ArdA, a bacterial antirestriction protein, poses an awkward chemical problem. The site considered here is crowded with acidic side chains, yet aromatic rings and other nonpolar groups lie among them. A binder has to cover the greasy patches while finding acceptable neighbors for all that negative charge.

The target sequence is MLNIFVNTWGNYNENGADGGAWITLPKDADELQELLEQIAENMGDTDPEFAIHDYEWTCEWEGFEISEYANIEELNEFCQRLSELNDYESKVYAAAVEYYGRENVEIDEIDEFNLYTDITDNYDLGYYWAVESGCYNTDELGTLGRYIDYEGFGRDIALEADGGFTTYGFIERC

The starting design, a helical minibinder of 76 residues, is MKELSQEEIFKGLKEIKELLREARKKLKGKNLSPQDIFKKAKEEKEAKGSSSPYDSFIEMKRILKDLILKLMEKKQ

Every structure and outcome below is an in silico prediction, and none has been measured. Each round makes substitutions in the parent, the best design up to that point, and compares the variant with it.

## Round 1: Arg24 and Leu32

What happens with R24V in helix 1 and L32G in the following loop? The variant outperforms the starting design in silico and becomes the parent.

Binder Arg24 lies against target Tyr88 and hydrogen bonds to the backbone of target Asp111 and Phe113. Valine keeps only the tyrosine contact, and binder Lys28 also loses its salt bridge to target Asp111. Position 32 just grazes that tyrosine before and after. These contacts do not account for the gain.

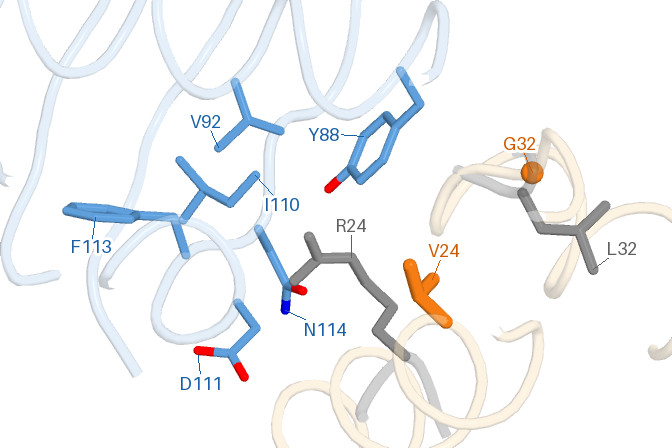
R24V and L32G near target Tyr88, Asp111 and Phe113, with old side chains in gray, new ones in orange and target residues in blue. Here and below, any dashes link polar atoms that lie close in one sampled model; the text follows the consensus of the predictions, so the two can differ.

## Round 2: Phe10 and Tyr54

How do F10L and Y54F fare? Together they are expected to reduce affinity, so the parent stays.

In helix 1, binder Phe10 spreads across target Asp156, Ile157 and Glu160, whereas the smaller leucine reaches only Glu160. Loop position 54 has no lasting contact with either side chain. Lost coverage at position 10 is the likelier cause, even though binder Leu13 picks up target Tyr136 and Phe153.

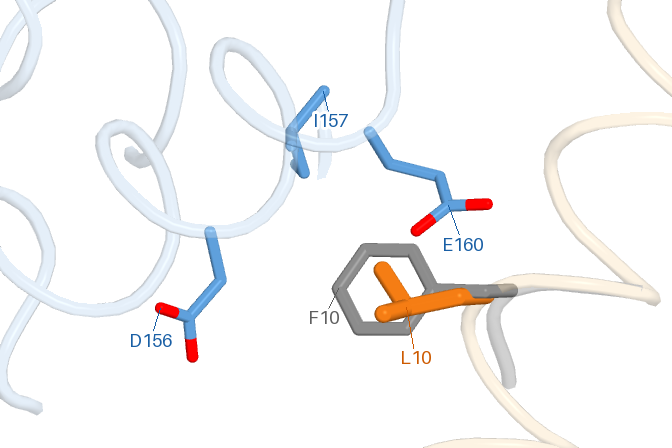
F10L beside target Asp156, Ile157 and Glu160.

## Round 3: Arg21 and Lys25

What about R21S and K25R, a turn apart on helix 1? The pair underperforms in silico and is dropped.

Binder Arg21 rests against target Asp111, Glu112 and Cys174, while Lys25 only brushes the aspartate. The variant cannot be placed reliably, so its contacts are unknown. Serine plausibly lacks both the reach and the positive charge that suit this acidic corner.

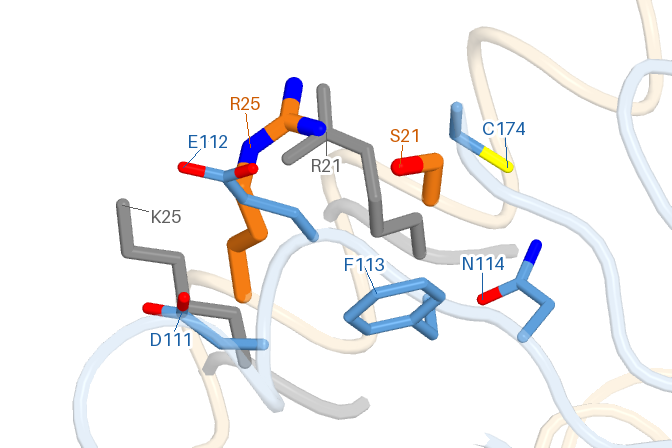
R21S and K25R near target Asp111, Glu112 and Cys174.

## Round 4: Gln6 and Phe38

Do Q6Y and F38D help or hurt? They are expected to hurt badly, and the parent is kept.

Binder Gln6, in helix 1, hardly meets target Asp156. Phe38, in helix 2, nestles against target Tyr128, Trp129, Ser133 and Cys135. No dependable binding mode emerges for the variant, but putting a carboxylate in place of a ring on this largely nonpolar patch is the obvious suspect.

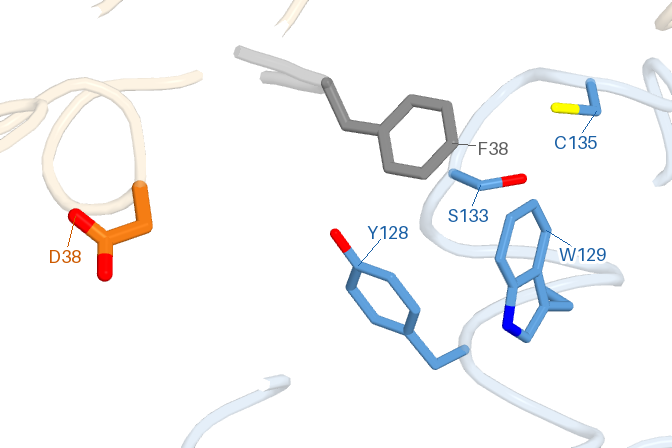
F38D, with the variant overlaid on the parent's pose, among target Tyr128, Trp129, Ser133 and Cys135.

## Round 5: Leu13 and Lys17

What do L13I and K17R do to helix 1? They are expected to enhance affinity, and both pass into a new parent.

Binder Ile13 retains leucine's contacts with target Trp129 and Ile157 and adds Phe153. Binder Arg17 preserves lysine's salt bridge to target Glu172, and now also touches Ala161 and hydrogen bonds to the backbone of Ile157. Arginine's broad guanidinium group can serve several partners at once, though either substitution could be behind the gain.

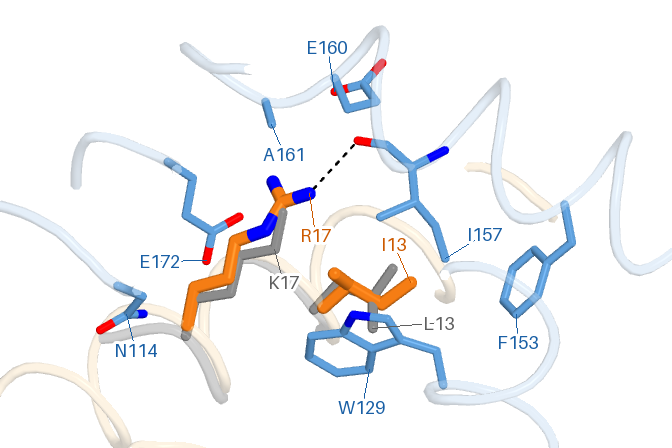
K17R and L13I with target Trp129, Phe153, Ile157, Ala161 and Glu172.

## Round 6: Leu4 and Pro53

How does the design respond to two loop substitutions, L4E and P53R? It outperforms the parent in silico, and both are carried forward.

Binder Leu4 leans on target Tyr136, and Pro53 skims target Cys135 and Tyr136. Neither replacement holds a steady contact, and hydrogen bonds from binder Lys45 and Ser56 are lost too. The interface offers no clear explanation for the improvement.

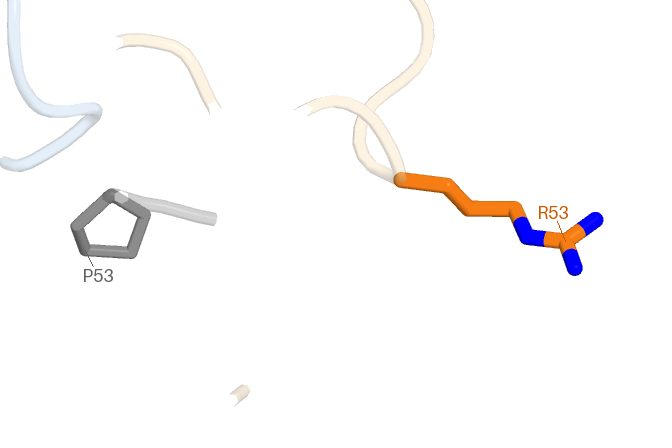
P53R, with the old binder overlaid on the new pose and no target residue near enough to draw.

## Round 7: Phe10 and Arg53

What if F10L is paired with R53L? The predicted affinity falls sharply, and neither is kept.

Binder Phe10 now covers target Phe153 as well as Asp156, Ile157 and Glu160, while Arg53 has no regular partner. The variant's placement is uncertain. A second setback with Leu10 suggests that the ring matters, although losing a positive charge near an acidic target may also contribute.

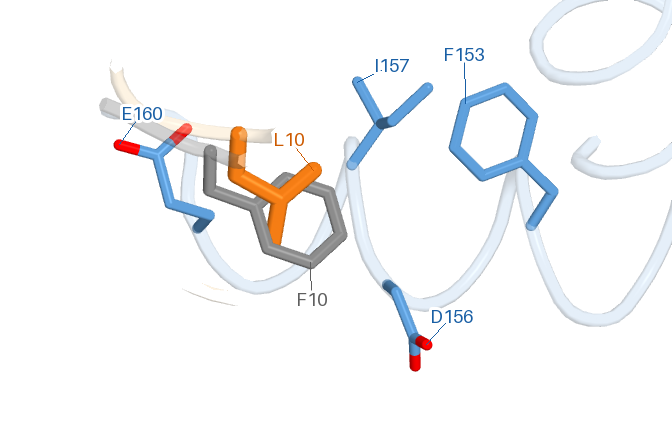
F10L beside target Phe153, Asp156, Ile157 and Glu160.

## Round 8: Leu20, Val24, Gly32 and Met60

Where do L20I, V24N, G32A and M60S lead? The combination underperforms by a wide margin in silico, leaving the parent in place.

On helix 1, binder position 20 shifts from target Tyr116 to Asn114, and Asn24 loses valine's contact with target Tyr88. Ala32 still only grazes that ring. On helix 3, Ser60 gains a hydrogen bond to the backbone of target Cys135 but gives up methionine's contact with Gly134. The new bond may be poor compensation for so much lost nonpolar contact.

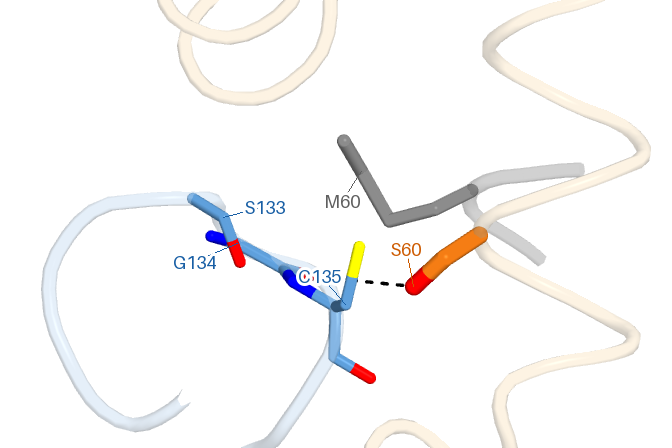
M60S next to target Ser133, Gly134 and Cys135.

## Round 9: Arg17 and Gly32

What is the effect of R17L with G32T? A large reduction in affinity is expected, so the pair is discarded.

Binder Leu17 still touches target Trp129, but arginine's salt bridge to Glu172 and its hydrogen bonds disappear. A new salt bridge from binder Lys14 to target Glu160 is not enough to offset the changes. Position 17 appears to need a charged, hydrogen-bonding tip. Thr32 remains marginal to the interface, though replacing glycine could strain the loop.

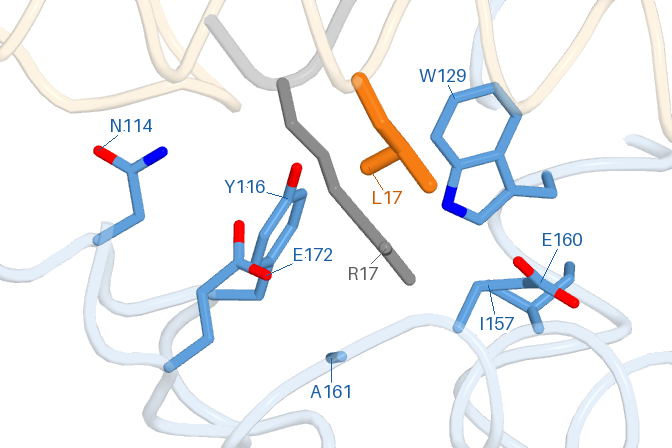
R17L among target Asn114, Trp129, Ile157 and Glu172.

## Round 10: Gln35 and Phe57

How do Q35T in helix 2 and F57A in helix 3 compare with the parent? They are expected to hurt considerably and go no further.

Binder Gln35 hydrogen bonds to both the side chain and backbone of target Thr117. The shorter threonine stays against target Tyr116 and Tyr128 but loses those bonds. Binder Ala57 keeps a backbone hydrogen bond to target Cys135, without the ring that covered Cys135 and Tyr136. Either loss could be costly.

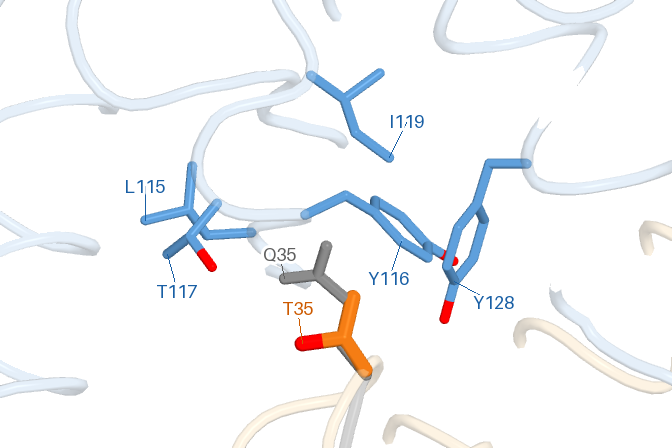
Q35T near target Tyr116, Thr117 and Tyr128.

## Round 11: Ile13, Arg21, Lys28 and Asn31

What comes of I13W, R21K, K28R and N31G? This set is expected to enhance affinity, and all four enter the new parent.

Binder Trp13 keeps isoleucine's partners, extends to target Asp156 and Glu160, and hydrogen bonds to Tyr136. An indole suits such a mixed surface, offering both a broad nonpolar face and a hydrogen bond donor. Binder Phe10 meanwhile gives up target Asp156 and Ile157.

Binder Lys21 adds contact with target Asp111 and a hydrogen bond to the backbone of Cys174. In the loop, Arg28 forms a salt bridge with target Glu89 where lysine had no steady partner, while Gly31 loses asparagine's hydrogen bond to the backbone of target Tyr88. Binder Arg17 also gains a salt bridge to target Glu160. The credit belongs to the set as a whole.

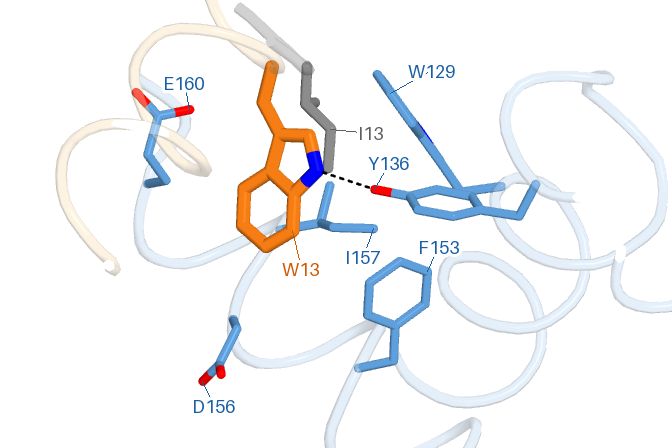
I13W with target Trp129, Tyr136, Phe153, Asp156, Ile157 and Glu160.

## Round 12: Lys25, Phe38, Phe57 and Met60

What follows from K25E, F38W, F57Y and M60A? The variant falls far short of the parent in silico and is set aside.

Its modelled position is unreliable, so only the old contacts offer clues. Binder Glu25 would put negative charge beside target Asp111, and Ala60 would cover less of target Gly134 and Cys135. Larger rings at binder positions 38 and 57, on either side of that same cysteine's contacts, may not fit.

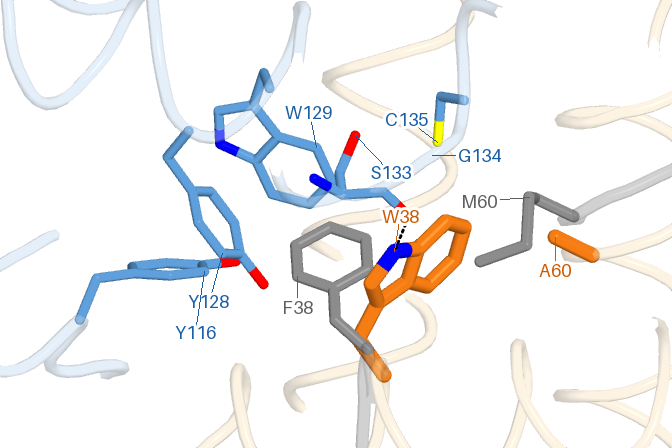
F38W and M60A around target Tyr128, Trp129, Gly134 and Cys135.

## Round 13: Ile9 and Trp13

How does helix 1 take I9T and W13I? The pair is expected to reduce affinity, and the parent stands.

Binder position 9 goes from no steady contact to a faint one with target Tyr136. Ile13 loses tryptophan's hydrogen bond to that tyrosine and its reach to target Asp156 and Glu160. Binder Phe10 regains ground, but Arg17 loses its bridge to target Glu160. This supports a role for Trp13, without separating it from the effect of Thr9.

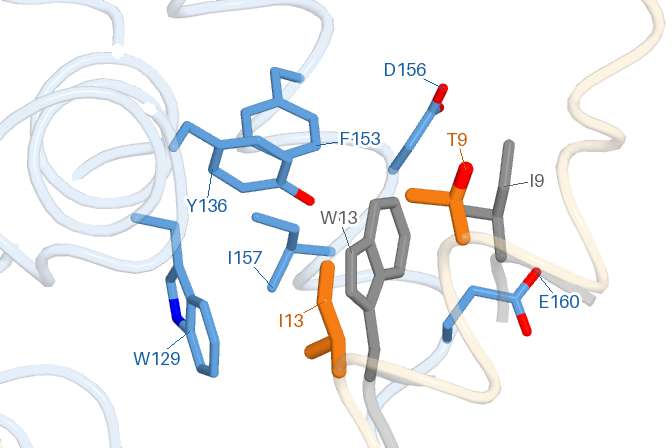
W13I and I9T near target Trp129, Tyr136, Phe153 and Ile157.

## Round 14: Lys21, Lys25, Pro34 and Ser50

What happens with K21E, K25G, P34I and S50V? They are expected to hurt severely, and none is adopted.

The variant has no trustworthy placement. Binder Glu21 would probably be repelled by target Asp111 and Glu112, and Gly25 could loosen helix 1. Ile34 replaces a proline in helix 2 that fits against target Tyr88, Asn114 and Tyr116. Binder Ser50, in a loop, only skirts target Glu140 and seems a less likely cause.

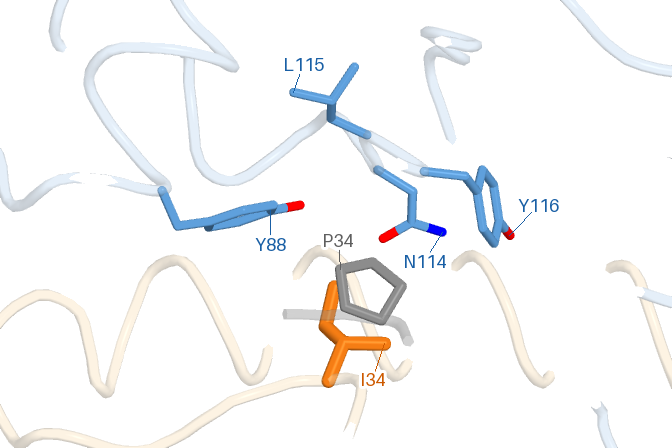
P34I, with the variant overlaid on the parent's pose, beside target Tyr88, Asn114 and Tyr116.

## Round 15: Lys14, Lys25, Gln35 and Phe57

How do K14R, K25M, Q35K and F57N fare? They underperform heavily in silico, so the parent is unchanged.

Again, the new contacts cannot be read with confidence. Binder Lys14 scarcely reaches target Glu160, and Met25 removes a positive charge beside target Asp111. Lys35 cannot both donate and accept hydrogen bonds as glutamine can at target Thr117, and Asn57 lacks a ring to lay on target Tyr136. Those last two changes echo round 10.

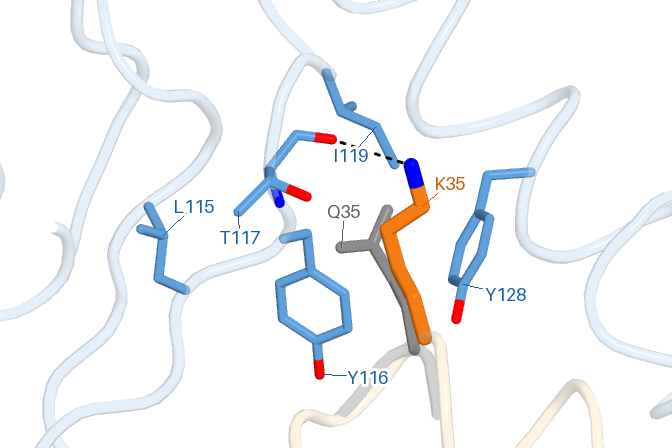
Q35K near target Tyr116, Thr117 and Tyr128.

## What this target wants

The best design comes from round 11. It carries L4E, L13W, K17R, R21K, R24V, K28R, N31G, L32G and P53R, has a confidently predicted interface, and far outperforms the starting design in silico.

Its sequence is MKEESQEEIFKGWKEIRELLKEAVKKLRGKGGSPQDIFKKAKEEKEAKGSSSRYDSFIEMKRILKDLILKLMEKKQ

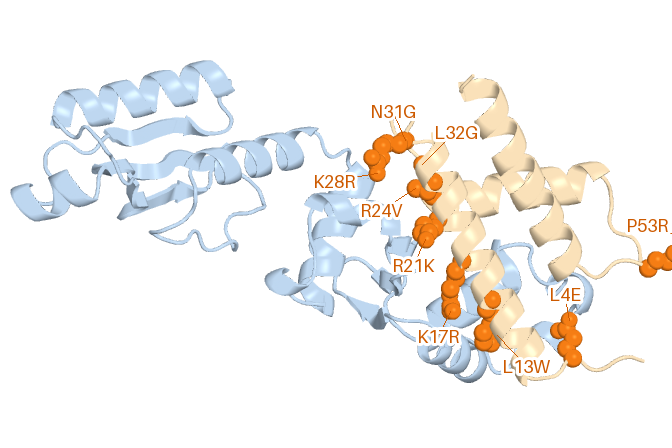
The final complex, with the target in pale blue, the binder in pale orange and the side chains that differ from the start as orange spheres.

The predictions favor aromatic cover in the middle of the site: binder Trp13 over target Trp129, Phe153 and Ile157, with Phe10 alongside, Phe38 against target Tyr128 and Trp129, and Phe57 on target Cys135 and Tyr136. Binder Leu20, Val24, Pro34 and Met60 extend the nonpolar contact, and Gln35 supplies hydrogen bonds to target Thr117.

For the acidic patches, they favor long, positive side chains: binder Arg17 for target Glu160 and Glu172, Lys21 and Lys25 near target Asp111, and Arg28 for target Glu89.

They disfavor variants that put acids at binder positions 21, 25 or 38, remove the charge at 17, or shrink the side chains at 10, 13, 35, 57 or 60. Extra bulk is no general remedy, since the variant with larger rings at 38 and 57 also fares poorly. Because substitutions always came in groups, each preference remains an inference about predicted binding.